Client: The target is a transposase-like protein from Lactobacillales, and the sequence may be one domain of it. The binder is a nanobody, numbered straight along its chain.
Target sequence: MTMQKHSSELNYARSSVYSLRYHLILVTKYRRDVLIGDIKTELEELLKSMTEQFSGKIIEINIMPDHVHMLIDASPKHSISSMMKGYKGVSARMLFMHHPEIKEKLCGGHLWQPSYFACTVSERSEDMIREYIIKQKKSKGKI
Starting nanobody: DVQLQASGGGSVQAGGSLRLSCVASQNGVFKFDAGWYRQVPGSQRERVALIRYGSISYAGSVEGRFTISRDNAKNSIYLQMNNLKPEDSAVYYCRADFMGEYWGQGTQVTVSS

Modelled complex:
Amino acid sequence: MTMQKHSSELNYARSSVYSLRYHLILVTKYRRDVLIGDIKTELEELLKSMTEQFSGKIIEINIMPDHVHMLIDASPKHSISSMMKGYKGVSARMLFMHHPEIKEKLCGGHLWQPSYFACTVSERSEDMIREYIIKQKKSKGKI
Amino acid sequence: DVQLQASGGGSVQAGGSLRLSCVASQNGVFKFDAGWYRQVPGSQRERVALIRYGSISYAGSVEGRFTISRDNAKNSIYLQMNNLKPEDSAVYYCRADFMGEYWGQGTQVTVSS
């Protein structure tokens, strides 16, 4: 098994080549079970469409009644914080407008907890990357 | 920036038809909330036709005569305007609401009796 796997998932832009994958989690305010039925269906479409507007794509998404897990292939053009602000703000506005029954469980006008979880995801471990870098230094030292 | 480009306006006799088009510069812009509004000088802009996620609605004055449609693959919405009346004369604006509110520049419709 090689230390490095060539990935067909690389993204190519005018001045960059990248693979930026994030595991993102959003939780509903007070963990209310509101992400069901038509609300869940629209939320999935909103998150997919917003991710495309951020020049990325959703690799995997799971919407539970009180939280969302998603794995995205992201662009370096948009920070995690700006994308999360967009995900939360746009989805809350649109879902409250289209599904006013949510207000029966969330009367304060906030769909989401203010916090979120974000983590990078890679096929390569930190140790594999460290060893690759160390090997390059040793190669330069040879006569 | 998202930009909306409206077209298809013009002059027509009462009873005639026109088809308005509106194209967005980015895909997905019309996927959720999109619509057509119109404005006569000196009046407020009024809703003509609206597509919301899962539903379509019309102003009572145009129901049965106008048809809104959406083509997500072409990033476009349309307004088919049949049996036009002089009171339909206005500047028609397309609108989208998704990650922001976006308006077209407007296209003039003039219906003469």
Structures and the direction of every change in binding are computed here, and no measurement has confirmed them. The first design combines G28N in CDR1, S55R in CDR2 and D97V in CDR3. How does it rank?

Consultant: It ranks far worse than the starting design, which remains the reference. In the reference, binder Asp97 forms a salt bridge with target Arg93, binder Gly28 makes only slight contact with target Gln53, and binder Ser55 has no steady contact. With all three replacements, the prediction gives no dependable placement, so there are no new contacts to read. The likeliest weak point is D97V, since valine has no charge to offer Arg93, but this design cannot separate the three.

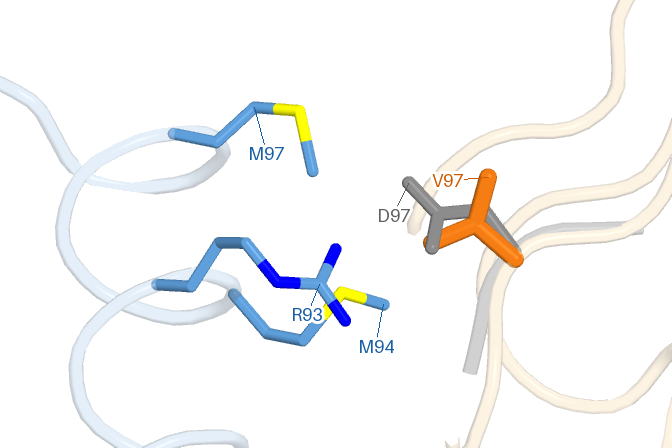
D97V laid onto the starting design's pose, with the old side chain in gray, the new one in orange and target residues Arg93, Met94 and Met97 in blue. These views use one predicted model apiece and draw its polar contacts as dashes; the text counts only contacts that most of the models share.

Client: Next is F32Y in CDR1, together with D97V and F98L in CDR3. What happens?

Consultant: Predicted binding is far weaker, and the reference is still the starting design. Binder Phe32 packs against target Glu45, Leu46 and Ser49. Binder Phe98 lies against target Leu46, Ser49, Met50, Gln53 and Val90, and its backbone hydrogen-bonds to Arg93. None of this can be traced in the new design, whose pose is unreliable. Losing the negative charge at 97 may again contribute, though the two phenylalanine replacements are equally open to suspicion.

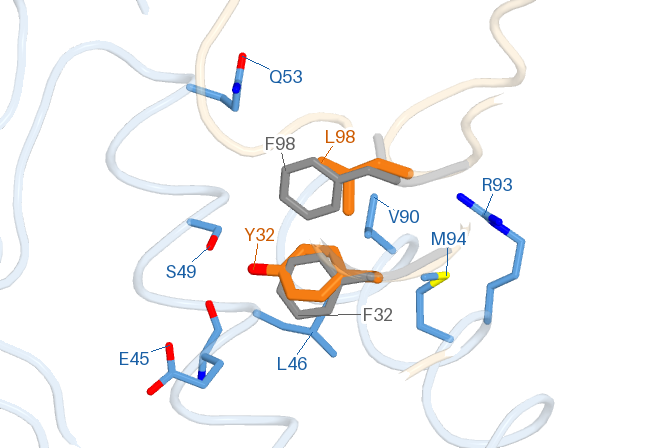
F32Y and F98L laid onto the starting design's pose, near target residues Glu45, Leu46, Ser49, Gln53, Val90, Arg93 and Met94.

Client: The third design carries F32I, Y53N in CDR2, and F98I. Where does it land?

Consultant: Far below the reference, which does not change. Besides the two phenylalanines, this design alters binder Tyr53, which packs on target Glu42 in the reference. The prediction again fails to settle on a binding pose. A reasonable inference is that three aromatic rings are too much to give up at once, because neither isoleucine nor asparagine offers a comparable flat surface. How much each position matters remains unknown.

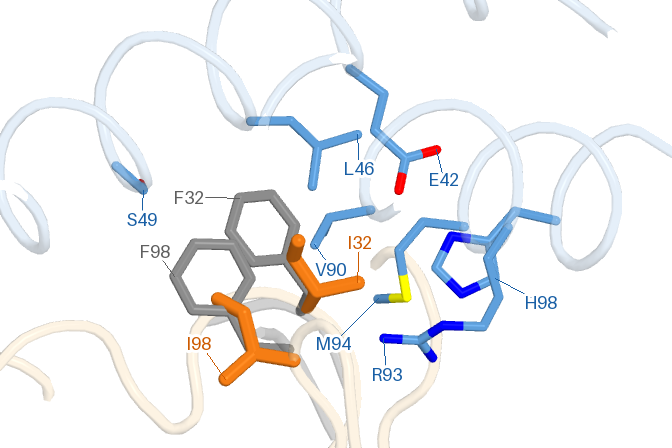
F98I and F32I laid onto the starting design's pose, near target residues Glu42, Leu46, Ser49, Val90, Arg93, Met94 and His98.

Client: And V29S with F32R, both in CDR1, plus D97Y in CDR3?

Consultant: This one also ranks far worse, so the starting design stays as the reference. Binder Val29 has no steady contact with the target to lose. Phe32 and Asp97 do: the first packs on Glu45, Leu46 and Ser49 of the target, and the second pairs with its Arg93. No trustworthy arrangement replaces them. Tyrosine, like valine, cannot supply the negative charge that Arg93 appears to favor, but F32R changes the chemistry just as sharply, and the blame cannot be divided.

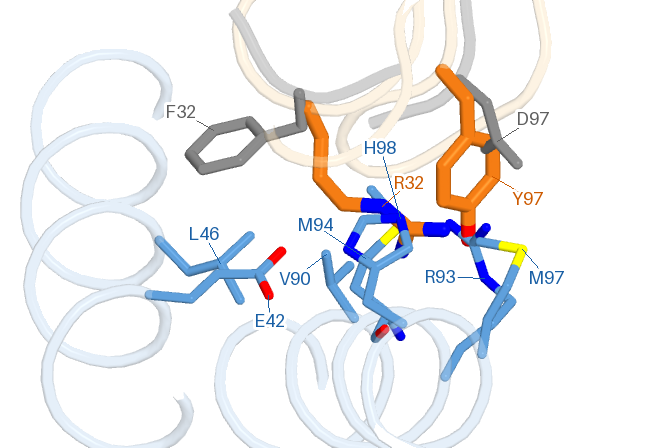
F32R and D97Y laid onto the starting design's pose, near target residues Glu42, Leu46, Val90, Arg93, Met94, Met97 and His98.

Client: Y53D is a single replacement in CDR2. What does it do?

Consultant: Predicted binding is far weaker, and here the effect belongs to one residue. The reference, unchanged, has binder Tyr53 packed against target Glu42. With aspartate there, no confident placement emerges. The probable reason is charge: aspartate brings a second negative group towards Glu42, where like charges repel, and it gives up the aromatic ring as well.

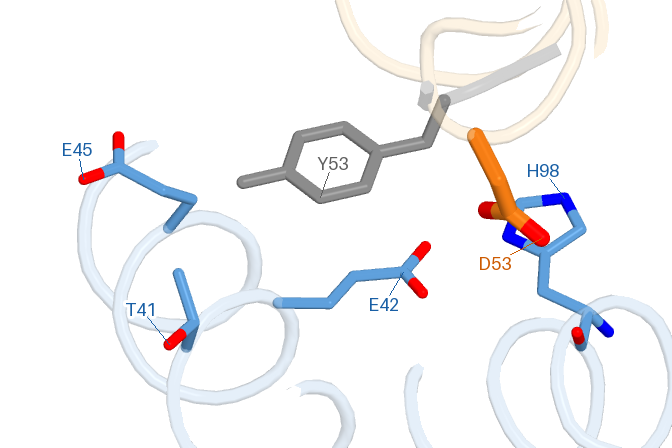
Y53D laid onto the starting design's pose, near target residues Thr41, Glu42, Glu45 and His98.

Client: Now F32I by itself. How does it compare?

Consultant: It ranks worse, though not as drastically as Y53D, and it is not carried forward. This time there is a pose to examine. Binder Phe32 touches target Glu45, Leu46 and Ser49, whereas Ile32 keeps only Leu46. Nearby, binder Lys31 gains a salt bridge with target Glu52 but loses its hydrogen bond to Ser49, and binder Arg52 moves its packing from Met97 to His98. The smaller, non-aromatic side chain probably covers too little of the surface.

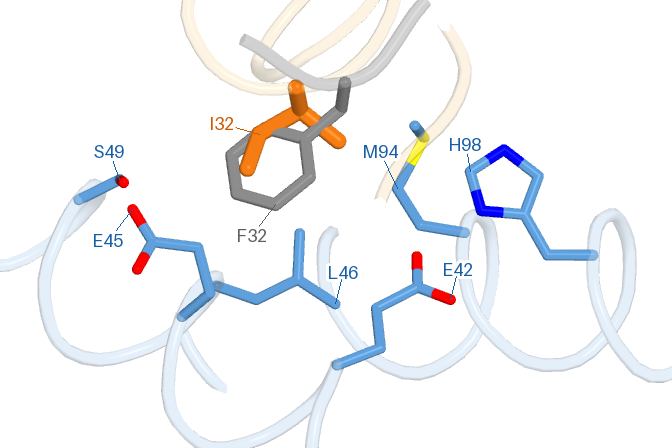
F32I beside target residues Glu42, Glu45, Leu46, Ser49, Met94 and His98.

Client: The next design has F32Q, Y53R and F98Y. What is the result?

Consultant: Much weaker predicted binding, with the starting design still the reference. All three positions contact the target beforehand: Phe32 on Glu45, Leu46 and Ser49, Tyr53 on Glu42, and Phe98 across Leu46, Ser49, Met50, Gln53 and Val90. Afterwards the pose is too uncertain to assign any contact. One plausible cost is F32Q, which sets a polar amide against greasy Leu46. Arginine near Glu42 might look attractive on charge alone, but this combination gives it no support.

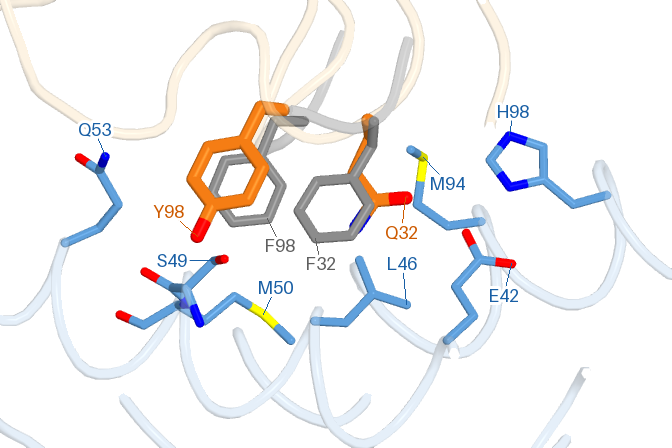
F98Y and F32Q laid onto the starting design's pose, near target residues Glu42, Leu46, Ser49, Met50, Gln53, Met94 and His98.

Client: What about N27V and F32W in CDR1, with Y53L in CDR2?

Consultant: It ranks worse, and the reference holds. Position 27 keeps its hydrogen bond to target Gln53, because that bond comes from the binder's backbone rather than its side chain. Trp32 keeps Phe32's contacts, adds packing on target Glu42 and Met94, and hydrogen-bonds to Glu42. Leu53 still packs on Glu42. Elsewhere, binder Lys31 trades its Ser49 hydrogen bond for a salt bridge with Glu52, Arg52 moves from Met97 to His98, and Phe98 loses Val90. The contacts do not clearly explain the lower rank; broader contact at position 32 is evidently not enough here.

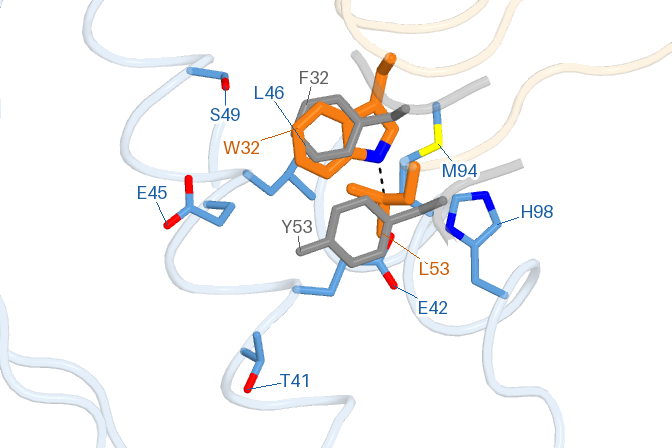
F32W and Y53L beside target residues Thr41, Glu42, Glu45, Leu46, Ser49, Met94 and His98.

Client: Then come G54R and S55R in CDR2, with D97E in CDR3. Does that design rank higher or lower?

Consultant: Higher: predicted binding is stronger, and all three replacements enter the reference. Binder Gly54 and Ser55 have no steady contacts beforehand. Arg54 now forms a salt bridge with target Glu45, while Arg55 makes only a light contact with His98. Glu97 keeps the salt bridge to Arg93 and also packs on Met94. There are losses too, including hydrogen bonds from binder Asn27, Asp33 and Phe98. The gain fits added positive charge near an acidic residue and a retained negative charge at 97, but the three effects are not separated.

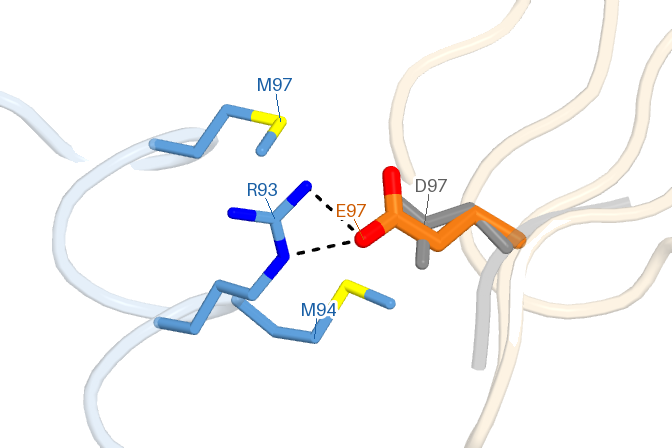
D97E beside target residues Arg93, Met94 and Met97.

Client: G28N returns, this time alone on the new reference. What is its effect?

Consultant: The design ranks better, and G28N is carried forward. Binder Gly28 has no steady contact in this reference. Asn28 hydrogen-bonds to target Ser49 and Glu52 and packs on Ser49, while neighboring binder Gln26 picks up a hydrogen bond to Gln53. The likely advantage is simple: glycine has no side chain to reach the target, and asparagine brings a polar one to a polar patch. The same replacement sits in the first, failed design, so its company there matters.

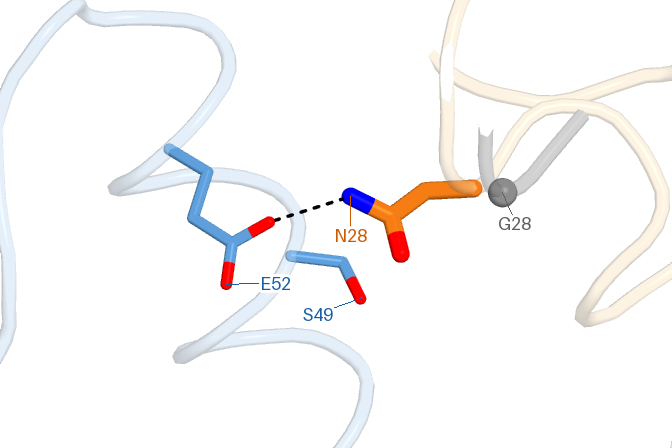
G28N beside target residues Ser49 and Glu52.

Client: What follows from R55P, again a single replacement?

Consultant: Predicted binding is weaker, so Arg55 stays. In the current reference, its side chain hydrogen-bonds to the backbone of target His98. Pro55 has no steady contact. Binder Asp33 does gain a hydrogen bond to His98, but Lys31 loses packing on Glu45, Phe32 on Glu42, and Arg52 on Met97. Proline's side chain has no group able to form the lost hydrogen bond, which probably accounts for part of the drop.

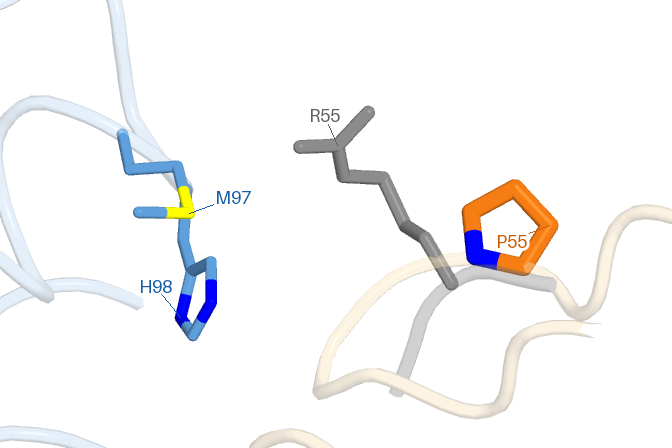
R55P beside target residues Met97 and His98.

Client: The next design joins R52V in CDR2 to F98Y and M99H in CDR3. How does it do?

Consultant: It falls far below the reference, which is kept. There, binder Arg52 packs on target Met97 and His98, Phe98 on Leu46, Ser49, Met50 and Gln53, and Met99 on Met50, Gln53, Phe54 and Val90. The new design yields no reliable pose. M99H may hurt by placing a more polar side chain among mostly hydrophobic neighbors, but the other two replacements could matter as much.

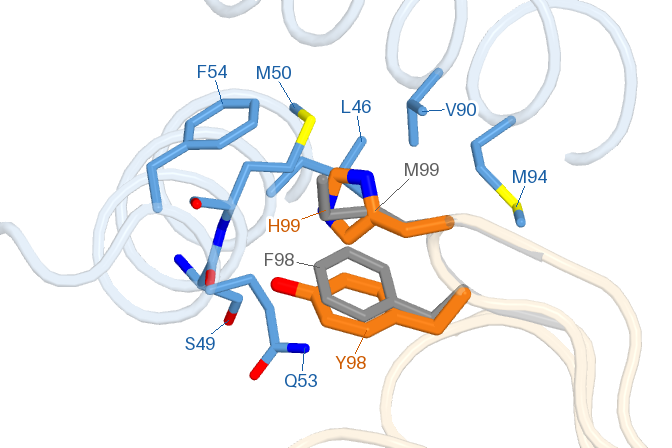
M99H and F98Y laid onto the reference pose, near target residues Leu46, Ser49, Met50, Gln53, Phe54, Val90 and Met94.

Client: Y53F removes just a hydroxyl group. Does that matter?

Consultant: It does: the design ranks better and becomes the reference. Binder Tyr53 packs on target Glu42, Glu45 and His98 and hydrogen-bonds to Glu45. Phe53 gives up that bond and the His98 contact, but packs on Thr41, Glu42 and Glu45. Around it, binder Lys31 forms a salt bridge with Glu45 as Arg54 loses its own, Phe32 reaches Met94, and Asp33 hydrogen-bonds to His98. Perhaps the purely hydrophobic ring suits this packing better, with the neighboring rearrangement making up for the lost bond.

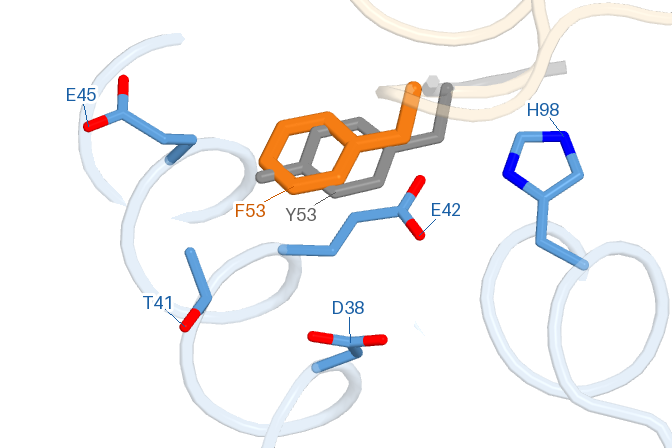
Y53F beside target residues Asp38, Thr41, Glu42, Glu45 and His98.

Client: How does F32T with D33N and R52D compare with that reference?

Consultant: Far worse, and none of the three is kept. Binder Phe32 packs on target Glu45, Leu46, Ser49 and Met94. Asp33 packs on Met94 and His98 and hydrogen-bonds to His98, while Arg52 covers Met97 and His98. The replacements leave no pose worth interpreting. Threonine is small and lacks a ring, so lost packing at 32 is a fair suspicion, though not an isolated one.

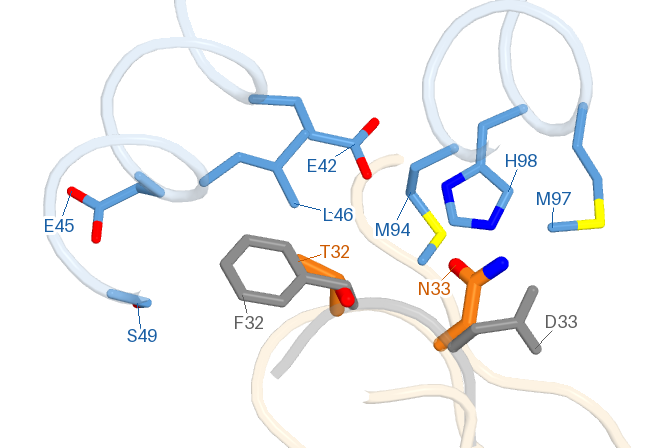
F32T and D33N laid onto the reference pose, near target residues Glu42, Glu45, Leu46, Ser49, Met94, Met97 and His98.

Client: And K31N, R52I and E97W together?

Consultant: Predicted binding is again far weaker, and the reference stands. Binder Lys31 has a salt bridge with target Glu45 and a hydrogen bond to Ser49; Arg52 packs on Met97 and His98; Glu97 pairs with Arg93. No confident arrangement survives the change. Asparagine and tryptophan are both uncharged, so neither can maintain its predecessor's salt bridge, which is a likely part of the problem. The share owed to R52I is unclear.

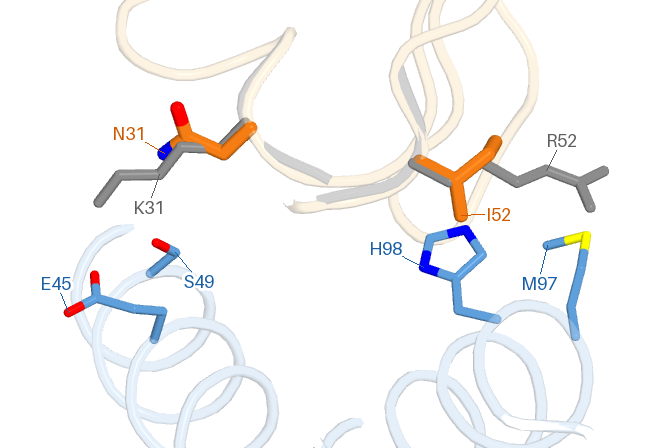
R52I and K31N laid onto the reference pose, near target residues Glu45, Ser49, Met97 and His98.

Client: F98G changes one residue in CDR3. What is the outcome?

Consultant: A far worse rank, with the reference unchanged. Binder Phe98 packs on target Leu46, Ser49 and Met50. Glycine has no side chain to fill that place, and the prediction no longer finds a dependable pose. Since nothing else differs, the loss can be assigned to this position.

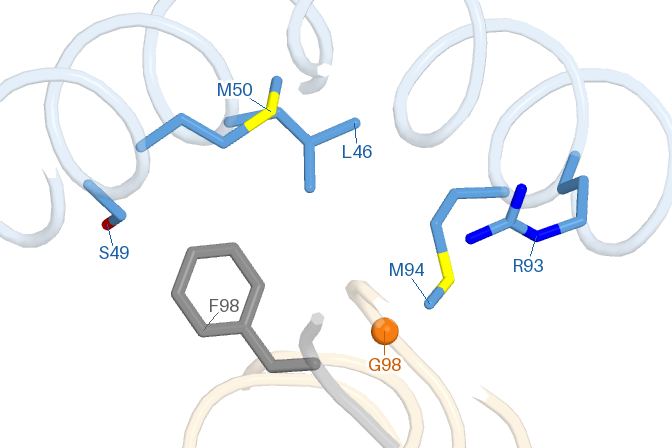
F98G beside target residues Leu46, Ser49, Met50, Arg93 and Met94.

Client: Which design is the overall best, then?

Consultant: The one reached with Y53F. It carries G28N, Y53F, G54R, S55R and D97E, and it ranks far better than the starting design.
Best design: DVQLQASGGGSVQAGGSLRLSCVASQNNVFKFDAGWYRQVPGSQRERVALIRFRRISYAGSVEGRFTISRDNAKNSIYLQMNNLKPEDSAVYYCRAEFMGEYWGQGTQVTVSS

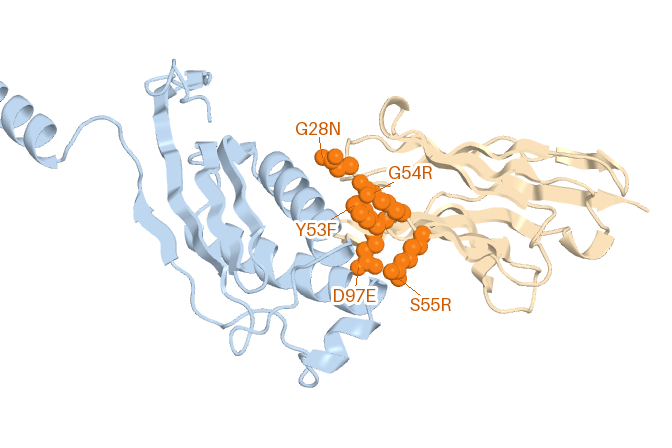
The whole complex of the best design, with the target in pale blue, the nanobody in pale orange and the side chains that differ from the start as orange spheres.

Client: What does this target want from a binder?

Consultant: The predictions favor a hydrophobic core framed by matched charges, set mostly against helical parts of the target. At binder position 98, they favor phenylalanine against Leu46, Ser49 and Met50. Glycine fails there alone, while leucine, isoleucine and tyrosine appear only in failed combinations. Phenylalanine is also the best choice seen at 32: isoleucine alone ranks worse, and no combination that changes this residue helps. At 53, phenylalanine beats tyrosine, and aspartate is to be avoided beside Glu42. Met99 packs on Met50, Gln53, Phe54 and Val90, and its one replacement, histidine, comes in a failed group.

Charge matters at the edges. Position 97 should stay acidic to face target Arg93; every uncharged replacement there sits in a failed design, though never alone. Lys31 pairs with Glu45, and Asp33 hydrogen-bonds to His98, so keeping both is sensible, if less firmly supported. Arg52 packs on Met97 and His98, and valine, isoleucine and aspartate there all occur in failed groups. Asn28 is favored over glycine for reaching Ser49 and Glu52, and Arg55 over proline for holding the backbone of His98. The value of Arg54 is uncertain, because it arrives with other replacements and its salt bridge later disappears.

One untested concern is binder Arg95, which lies near target Arg93 with the same charge. Overall, the predictions advise against removing the aromatic rings at 32 and 98, placing negative charge near Glu42, or leaving Arg93 without an acidic partner.